# Side-chain substitutions in a nanobody directed at a periplasmic heavy metal sensor

The target was a periplasmic heavy metal sensor from Chitinophagaceae, possibly a single domain of it: MGFFQKLLGGNKGGGKMADLLQTLITDLNLDQNQVAKLKEAFQSFKQQRQSIKSTGGDRSQIQQARAQMTQQMMGFLNDQQKQIFAANAAKYDGILHQE

The starting binder was a nanobody: QVQLQESGGGLVQAGGSLRLSCAASGNTKAILAMGWYRQAPGKEREFVAGILARYTSYADSVKGRFTISRDNAKNTVYLQMNSLKPEDTAVYYCAAYASSERRYYWGQGTQVTVSS

The site was largely helical, running from the target's hydrophobic F3, F4 and L7, through Q22, I25, T26 and the N29–D31 loop, to Q32, V35 and K39. The binder's CDR2 covered much of it, while CDR1, CDR3 and the framework gathered around F3 and F4. Numbering is sequential along each chain rather than by an antibody scheme.

Every structure, and every gain, loss or lack of change described here, was estimated by computation rather than measured. Each step modified the best design so far, called the reference, which was initially the starting nanobody.

## 1. Position 52

Changing L to W at position 52 of the binder was expected to lower affinity sharply. This CDR2 leucine had rested against the target's F4, L7, Q22 and I25, whereas the variant could not be placed reliably. The indole was probably too bulky for that space.

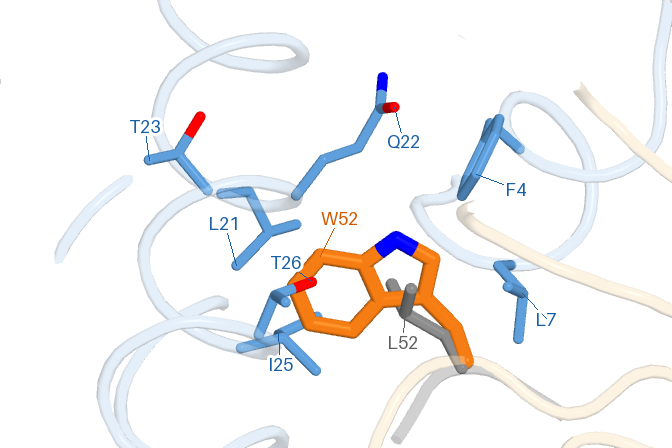
L to W at position 52, overlaid on the earlier pose near target F4, L7, Q22 and I25, with the old side chain gray, the new one orange and target residues blue. Throughout, dashed lines are the polar contacts of just the one model drawn; the text follows the consensus of the predictions, so the two can differ.

## 2. Positions 98, 99 and 102

Together, A to V at position 98, S to P at 99 and R to G at 102 rendered the binder far less potent in the prediction. None of these CDR3 residues had held a steady target contact, so lost contacts could not explain the uncertain pose. Proline and glycine may have altered the loop's shape.

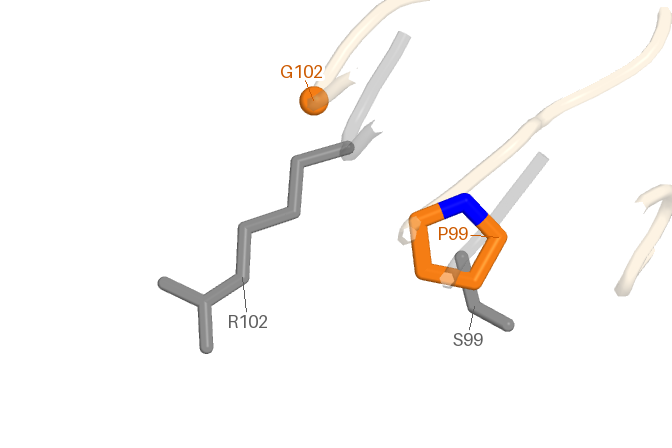
S to P at position 99 and R to G at 102, overlaid on the earlier pose, with no target residue close enough to draw.

## 3. Positions 52 and 55

Where L to A at position 52 and Y to F at 55 were made, predicted affinity fell steeply and no dependable pose emerged. Alanine removed most of the leucine's packing surface, and phenylalanine lacked the hydroxyl that had bonded to the target's K39. Either loss could have mattered.

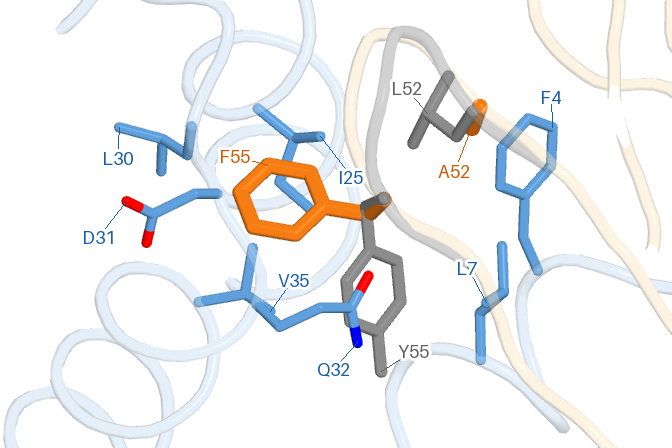
L to A at position 52 and Y to F at 55, overlaid on the earlier pose near target L7, I25, Q32 and V35.

## 4. Position 54

Substituting R to G at position 54 was expected to weaken binding greatly. The CDR2 arginine had lain along the target's N29, L30 and D31, hydrogen-bonding to the N29 backbone. Glycine left the complex poorly defined, suggesting that the long side chain served as an anchor.

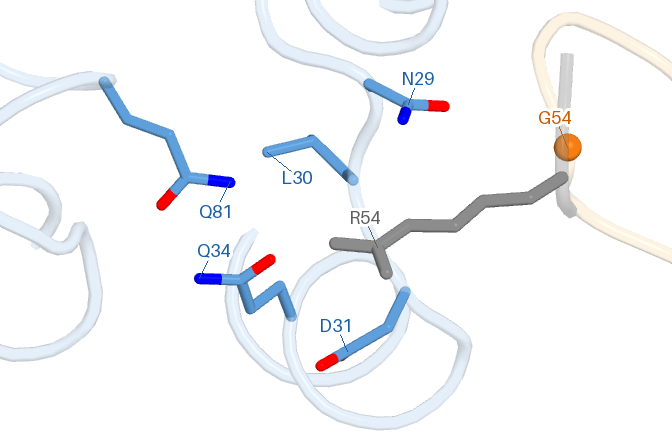
R to G at position 54, overlaid on the earlier pose beside target N29, L30 and D31.

## 5. Position 52

L to F at position 52 made the binder a much weaker predicted partner, again without a settled pose. Phenylalanine is hydrophobic like leucine, but larger and flat. Taken with tryptophan, it suggested that the surface near the target's Q22 and I25 was selective for shape.

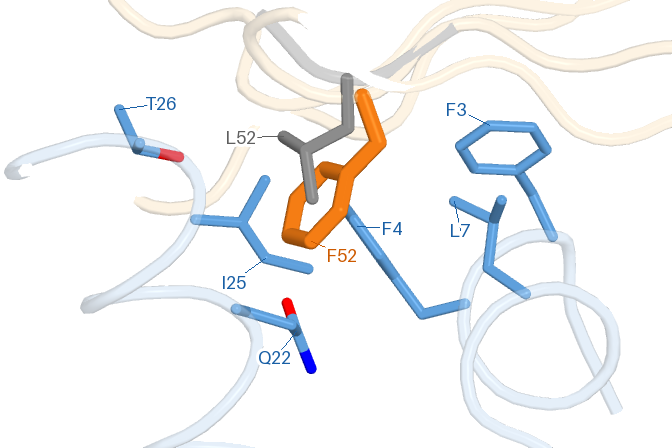
L to F at position 52, overlaid on the earlier pose near target F4, L7, Q22 and I25.

## 6. Position 32

With L to G at position 32, computed affinity climbed. The CDR1 leucine had touched the target's F4, Q22 and T26; glycine made no lasting contact, while the binder's Y104 gained one with F4. Removing the side chain may have relieved crowding or freed the loop. This variant became the reference.

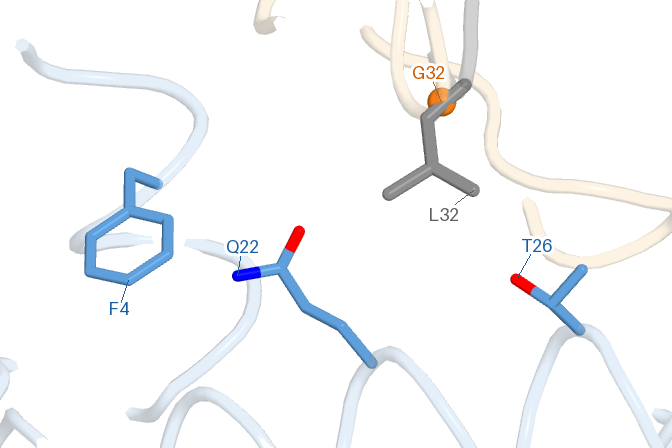
L to G at position 32, with target F4, Q22 and T26.

## 7. Position 54

Changing R to Y at position 54 was expected to reduce affinity severely. No reliable pose remained to replace arginine's hold on the target's N29–D31 loop. Since neither glycine nor tyrosine served, arginine's flexible reach and positively charged, hydrogen-donating tip probably mattered more than bulk.

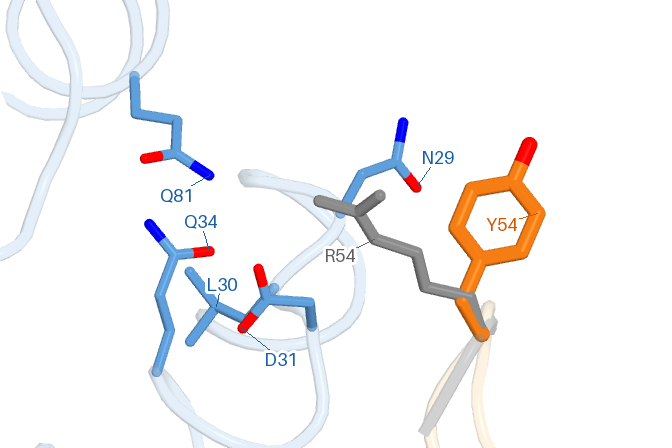
R to Y at position 54, with target N29, L30 and D31.

## 8. Positions 51, 55 and 56

I to T at position 51, Y to F at 55 and T to I at 56 left the binder less potent in the model. Position 51 still only grazed the target's F3. F55 kept its contacts with L7, Q32 and V35 but lost the hydrogen bond to K39, and I56 bonded to Q32 through its backbone alone. A new bond from the binder's R54 to N29 apparently did not compensate for the missing hydroxyls.

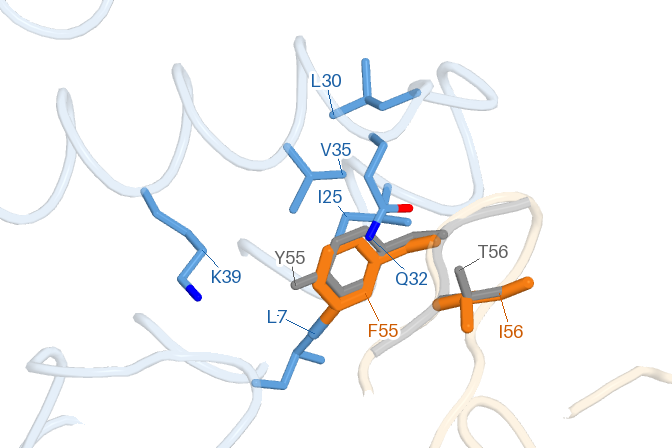
Y to F at position 55 and T to I at 56, with target L7, Q32, V35 and K39.

## 9. Positions 52, 54 and 56

Where L to I at position 52, R to H at 54 and T to S at 56 were combined, predicted affinity dropped far, and the binder's placement became uncertain. These mild-looking substitutions disturbed the residues holding the target's I25, N29–D31 loop and Q32 at once, so none could be singled out.

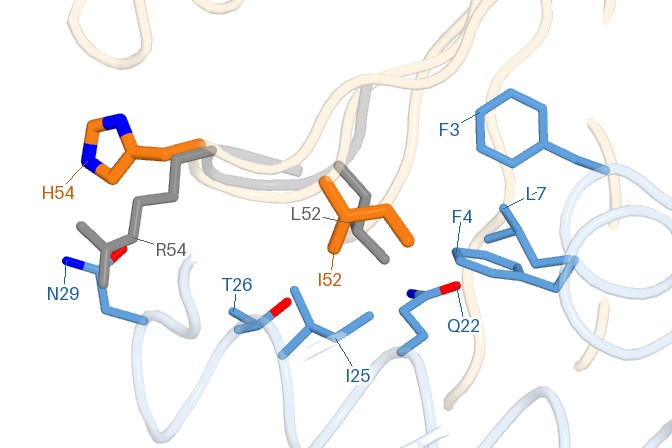
L to I at position 52 and R to H at 54, with target Q22, I25, T26 and N29.

## 10. Position 102

R to Y at position 102 was expected to lower affinity. In the current reference, this CDR3 arginine formed a salt bridge with the target's D19, which tyrosine merely brushed. Loss of the charge pair was the likely cause.

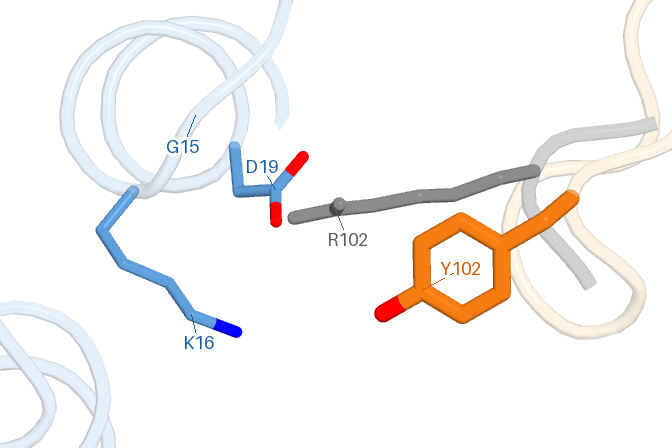
R to Y at position 102, with target G15, K16 and D19.

## 11. Positions 50, 97 and 99

G to F at position 50, Y to S at 97 and S to T at 99 rendered the binder far less potent by prediction, with no trustworthy pose. The binder's Y97 had lain against the target's F4, while G50 and S99 had only skimmed F3 and Q22, respectively. Removing one ring may have cost packing, and adding another may have crowded CDR2.

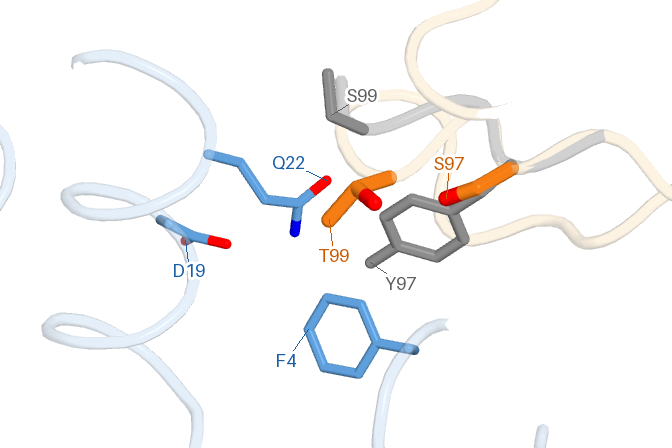
Y to S at position 97 and S to T at 99, overlaid on the earlier pose near target F4, D19 and Q22.

## 12. Positions 50 and 52

With G to N at position 50 and L to H at 52, modelled affinity declined markedly and the pose was unresolved. Histidine put a polar ring where leucine had met the target's Q22 and I25, while asparagine added bulk near F3. Either could have spoiled the fit.

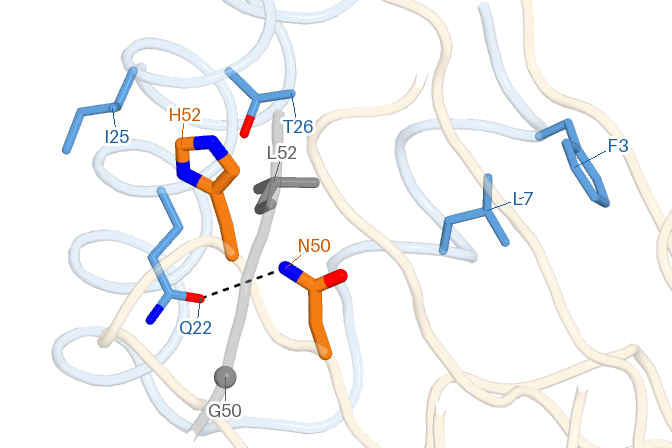
G to N at position 50 and L to H at 52, with target F3, Q22 and I25.

## 13. Positions 56 and 57

T to L at position 56 with S to D at 57 was expected to leave affinity about intact. L56 lost the side-chain hydrogen bond to the target's Q32 but kept the backbone one. D57 met F4, whereas serine had only grazed K6. The threonine hydroxyl thus seemed dispensable, at least in this pairing. The reference was retained.

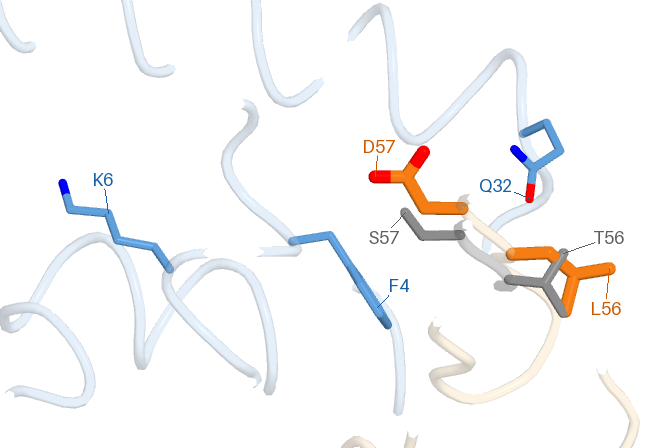
T to L at position 56 and S to D at 57, with target F4, K6 and Q32.

## 14. Positions 50 and 97

G to W at position 50 and Y to S at 97 made the binder much less potent in the calculation, and it could not be positioned with confidence. As in step 11, a large ring replaced glycine near the target's F3 while the tyrosine against F4 was removed, leaving the two effects inseparable.

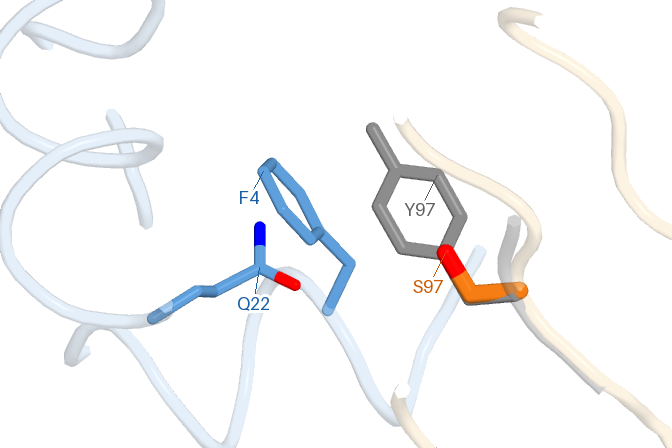
Y to S at position 97, overlaid on the earlier pose near target F4 and Q22.

## 15. Positions 50 and 55

Where G to D at position 50 and Y to F at 55 were made, predicted affinity fell heavily. The pose shifted: D50 bonded to the backbone of the target's F3 and F4, the binder's A33, Y37 and F47 lost contact with F3, and F55 lacked the bond to K39. The new contacts apparently did not make up for the displaced ones.

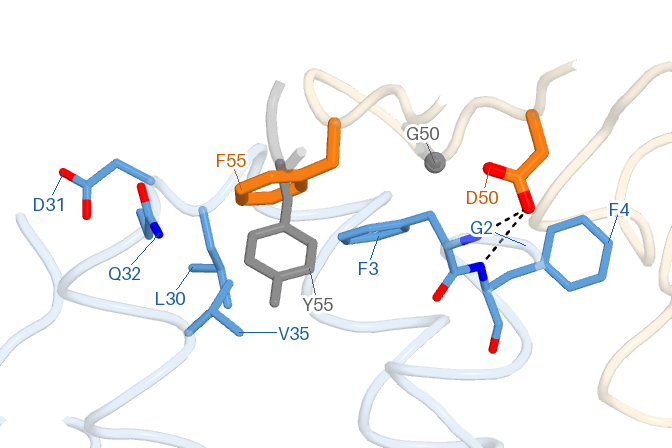
G to D at position 50 and Y to F at 55, with target F3, F4, Q32 and V35.

## 16. Positions 34 and 99

M to I at position 34 with S to L at 99 was expected to raise affinity. The CDR1 residue stayed peripheral, grazing the target's L8 instead of F3. In CDR3, L99 settled against D19 and Q22, where serine had hardly reached Q22. This added packing was a plausible explanation, though it was not tested alone. Both substitutions entered the reference.

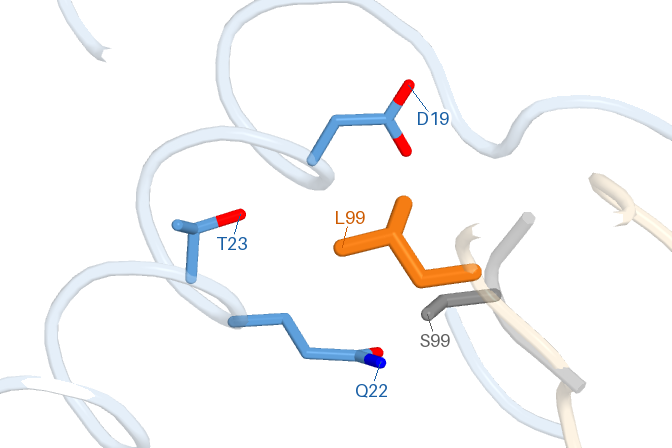
S to L at position 99, with target D19, Q22 and T23.

## 17. Positions 53, 97 and 104

A to R at position 53, Y to R at 97 and Y to W at 104 rendered the binder more potent in the prediction. Alanine had made only glancing contacts, but R53 lay against the target's T26 and N29 and bonded to the T26 backbone. R97 exchanged tyrosine's contacts with L7 and Q22, and its hydrogen bond to D19, for a salt bridge with D19. W104 gave up the contacts Y104 had by then made between K6 and K12.

The binder's A33, A98 and L99 also gained backbone hydrogen bonds to Q22, although L99 left D19. A firmer hold on this helix probably outweighed the losses, but no substitution could be credited individually. All were kept.

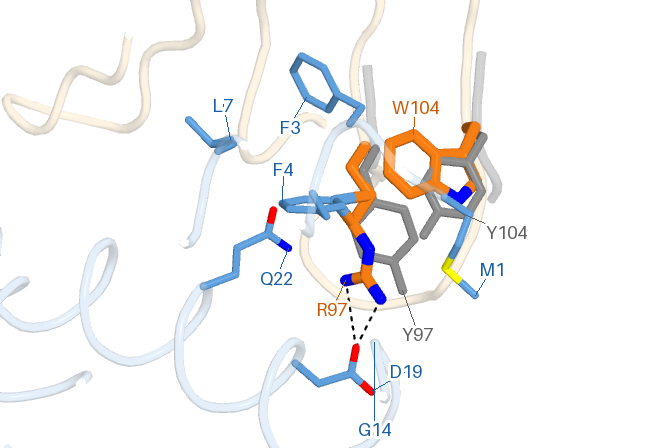
Y to R at position 97 and Y to W at 104, with target F4, L7, D19 and Q22.

## The final design and the preferences of the site

The best design came from step 17 and carried G32, I34, R53, R97, L99 and W104. Its interface was confidently modelled, and its predicted binding was far better than that of the starting nanobody.

Its sequence was: QVQLQESGGGLVQAGGSLRLSCAASGNTKAIGAIGWYRQAPGKEREFVAGILRRYTSYADSVKGRFTISRDNAKNTVYLQMNSLKPEDTAVYYCAARALSERRWYWGQGTQVTVSS

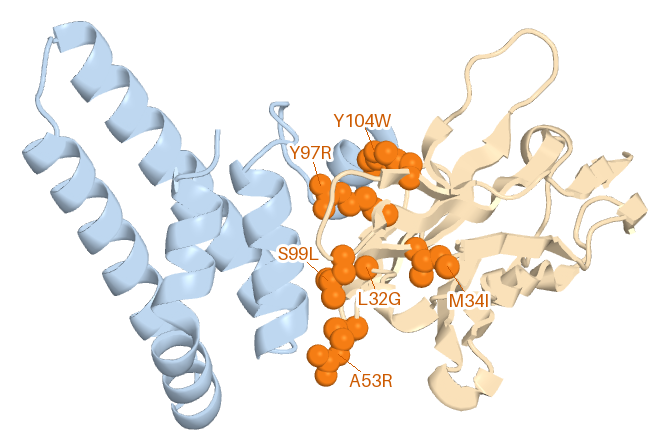
The final complex, with the target pale blue, the binder pale orange and side chains that differ from the start as orange spheres.

In CDR2, the predictions favored leucine at position 52 against the target's Q22 and I25, arginine at 54 along the N29–D31 loop, and tyrosine at 55 across V35 with its hydroxyl reaching K39. Position 56 appeared to need mainly its backbone bond to Q32. In CDR3, they favored positive charge facing D19, from R102 and probably R97. Glycine was preferred to leucine at 32, while R53 and L99, each introduced with other substitutions, supplied contacts around T26. The target's Q22 was held largely by the binder's backbone.

The predictions argued against aromatic rings at position 52 and against replacing R54 or R102. Adding a side chain at 50, removing the Y55 hydroxyl and placing serine at 97 also accompanied weaker predicted binding, although each was tested only in combination.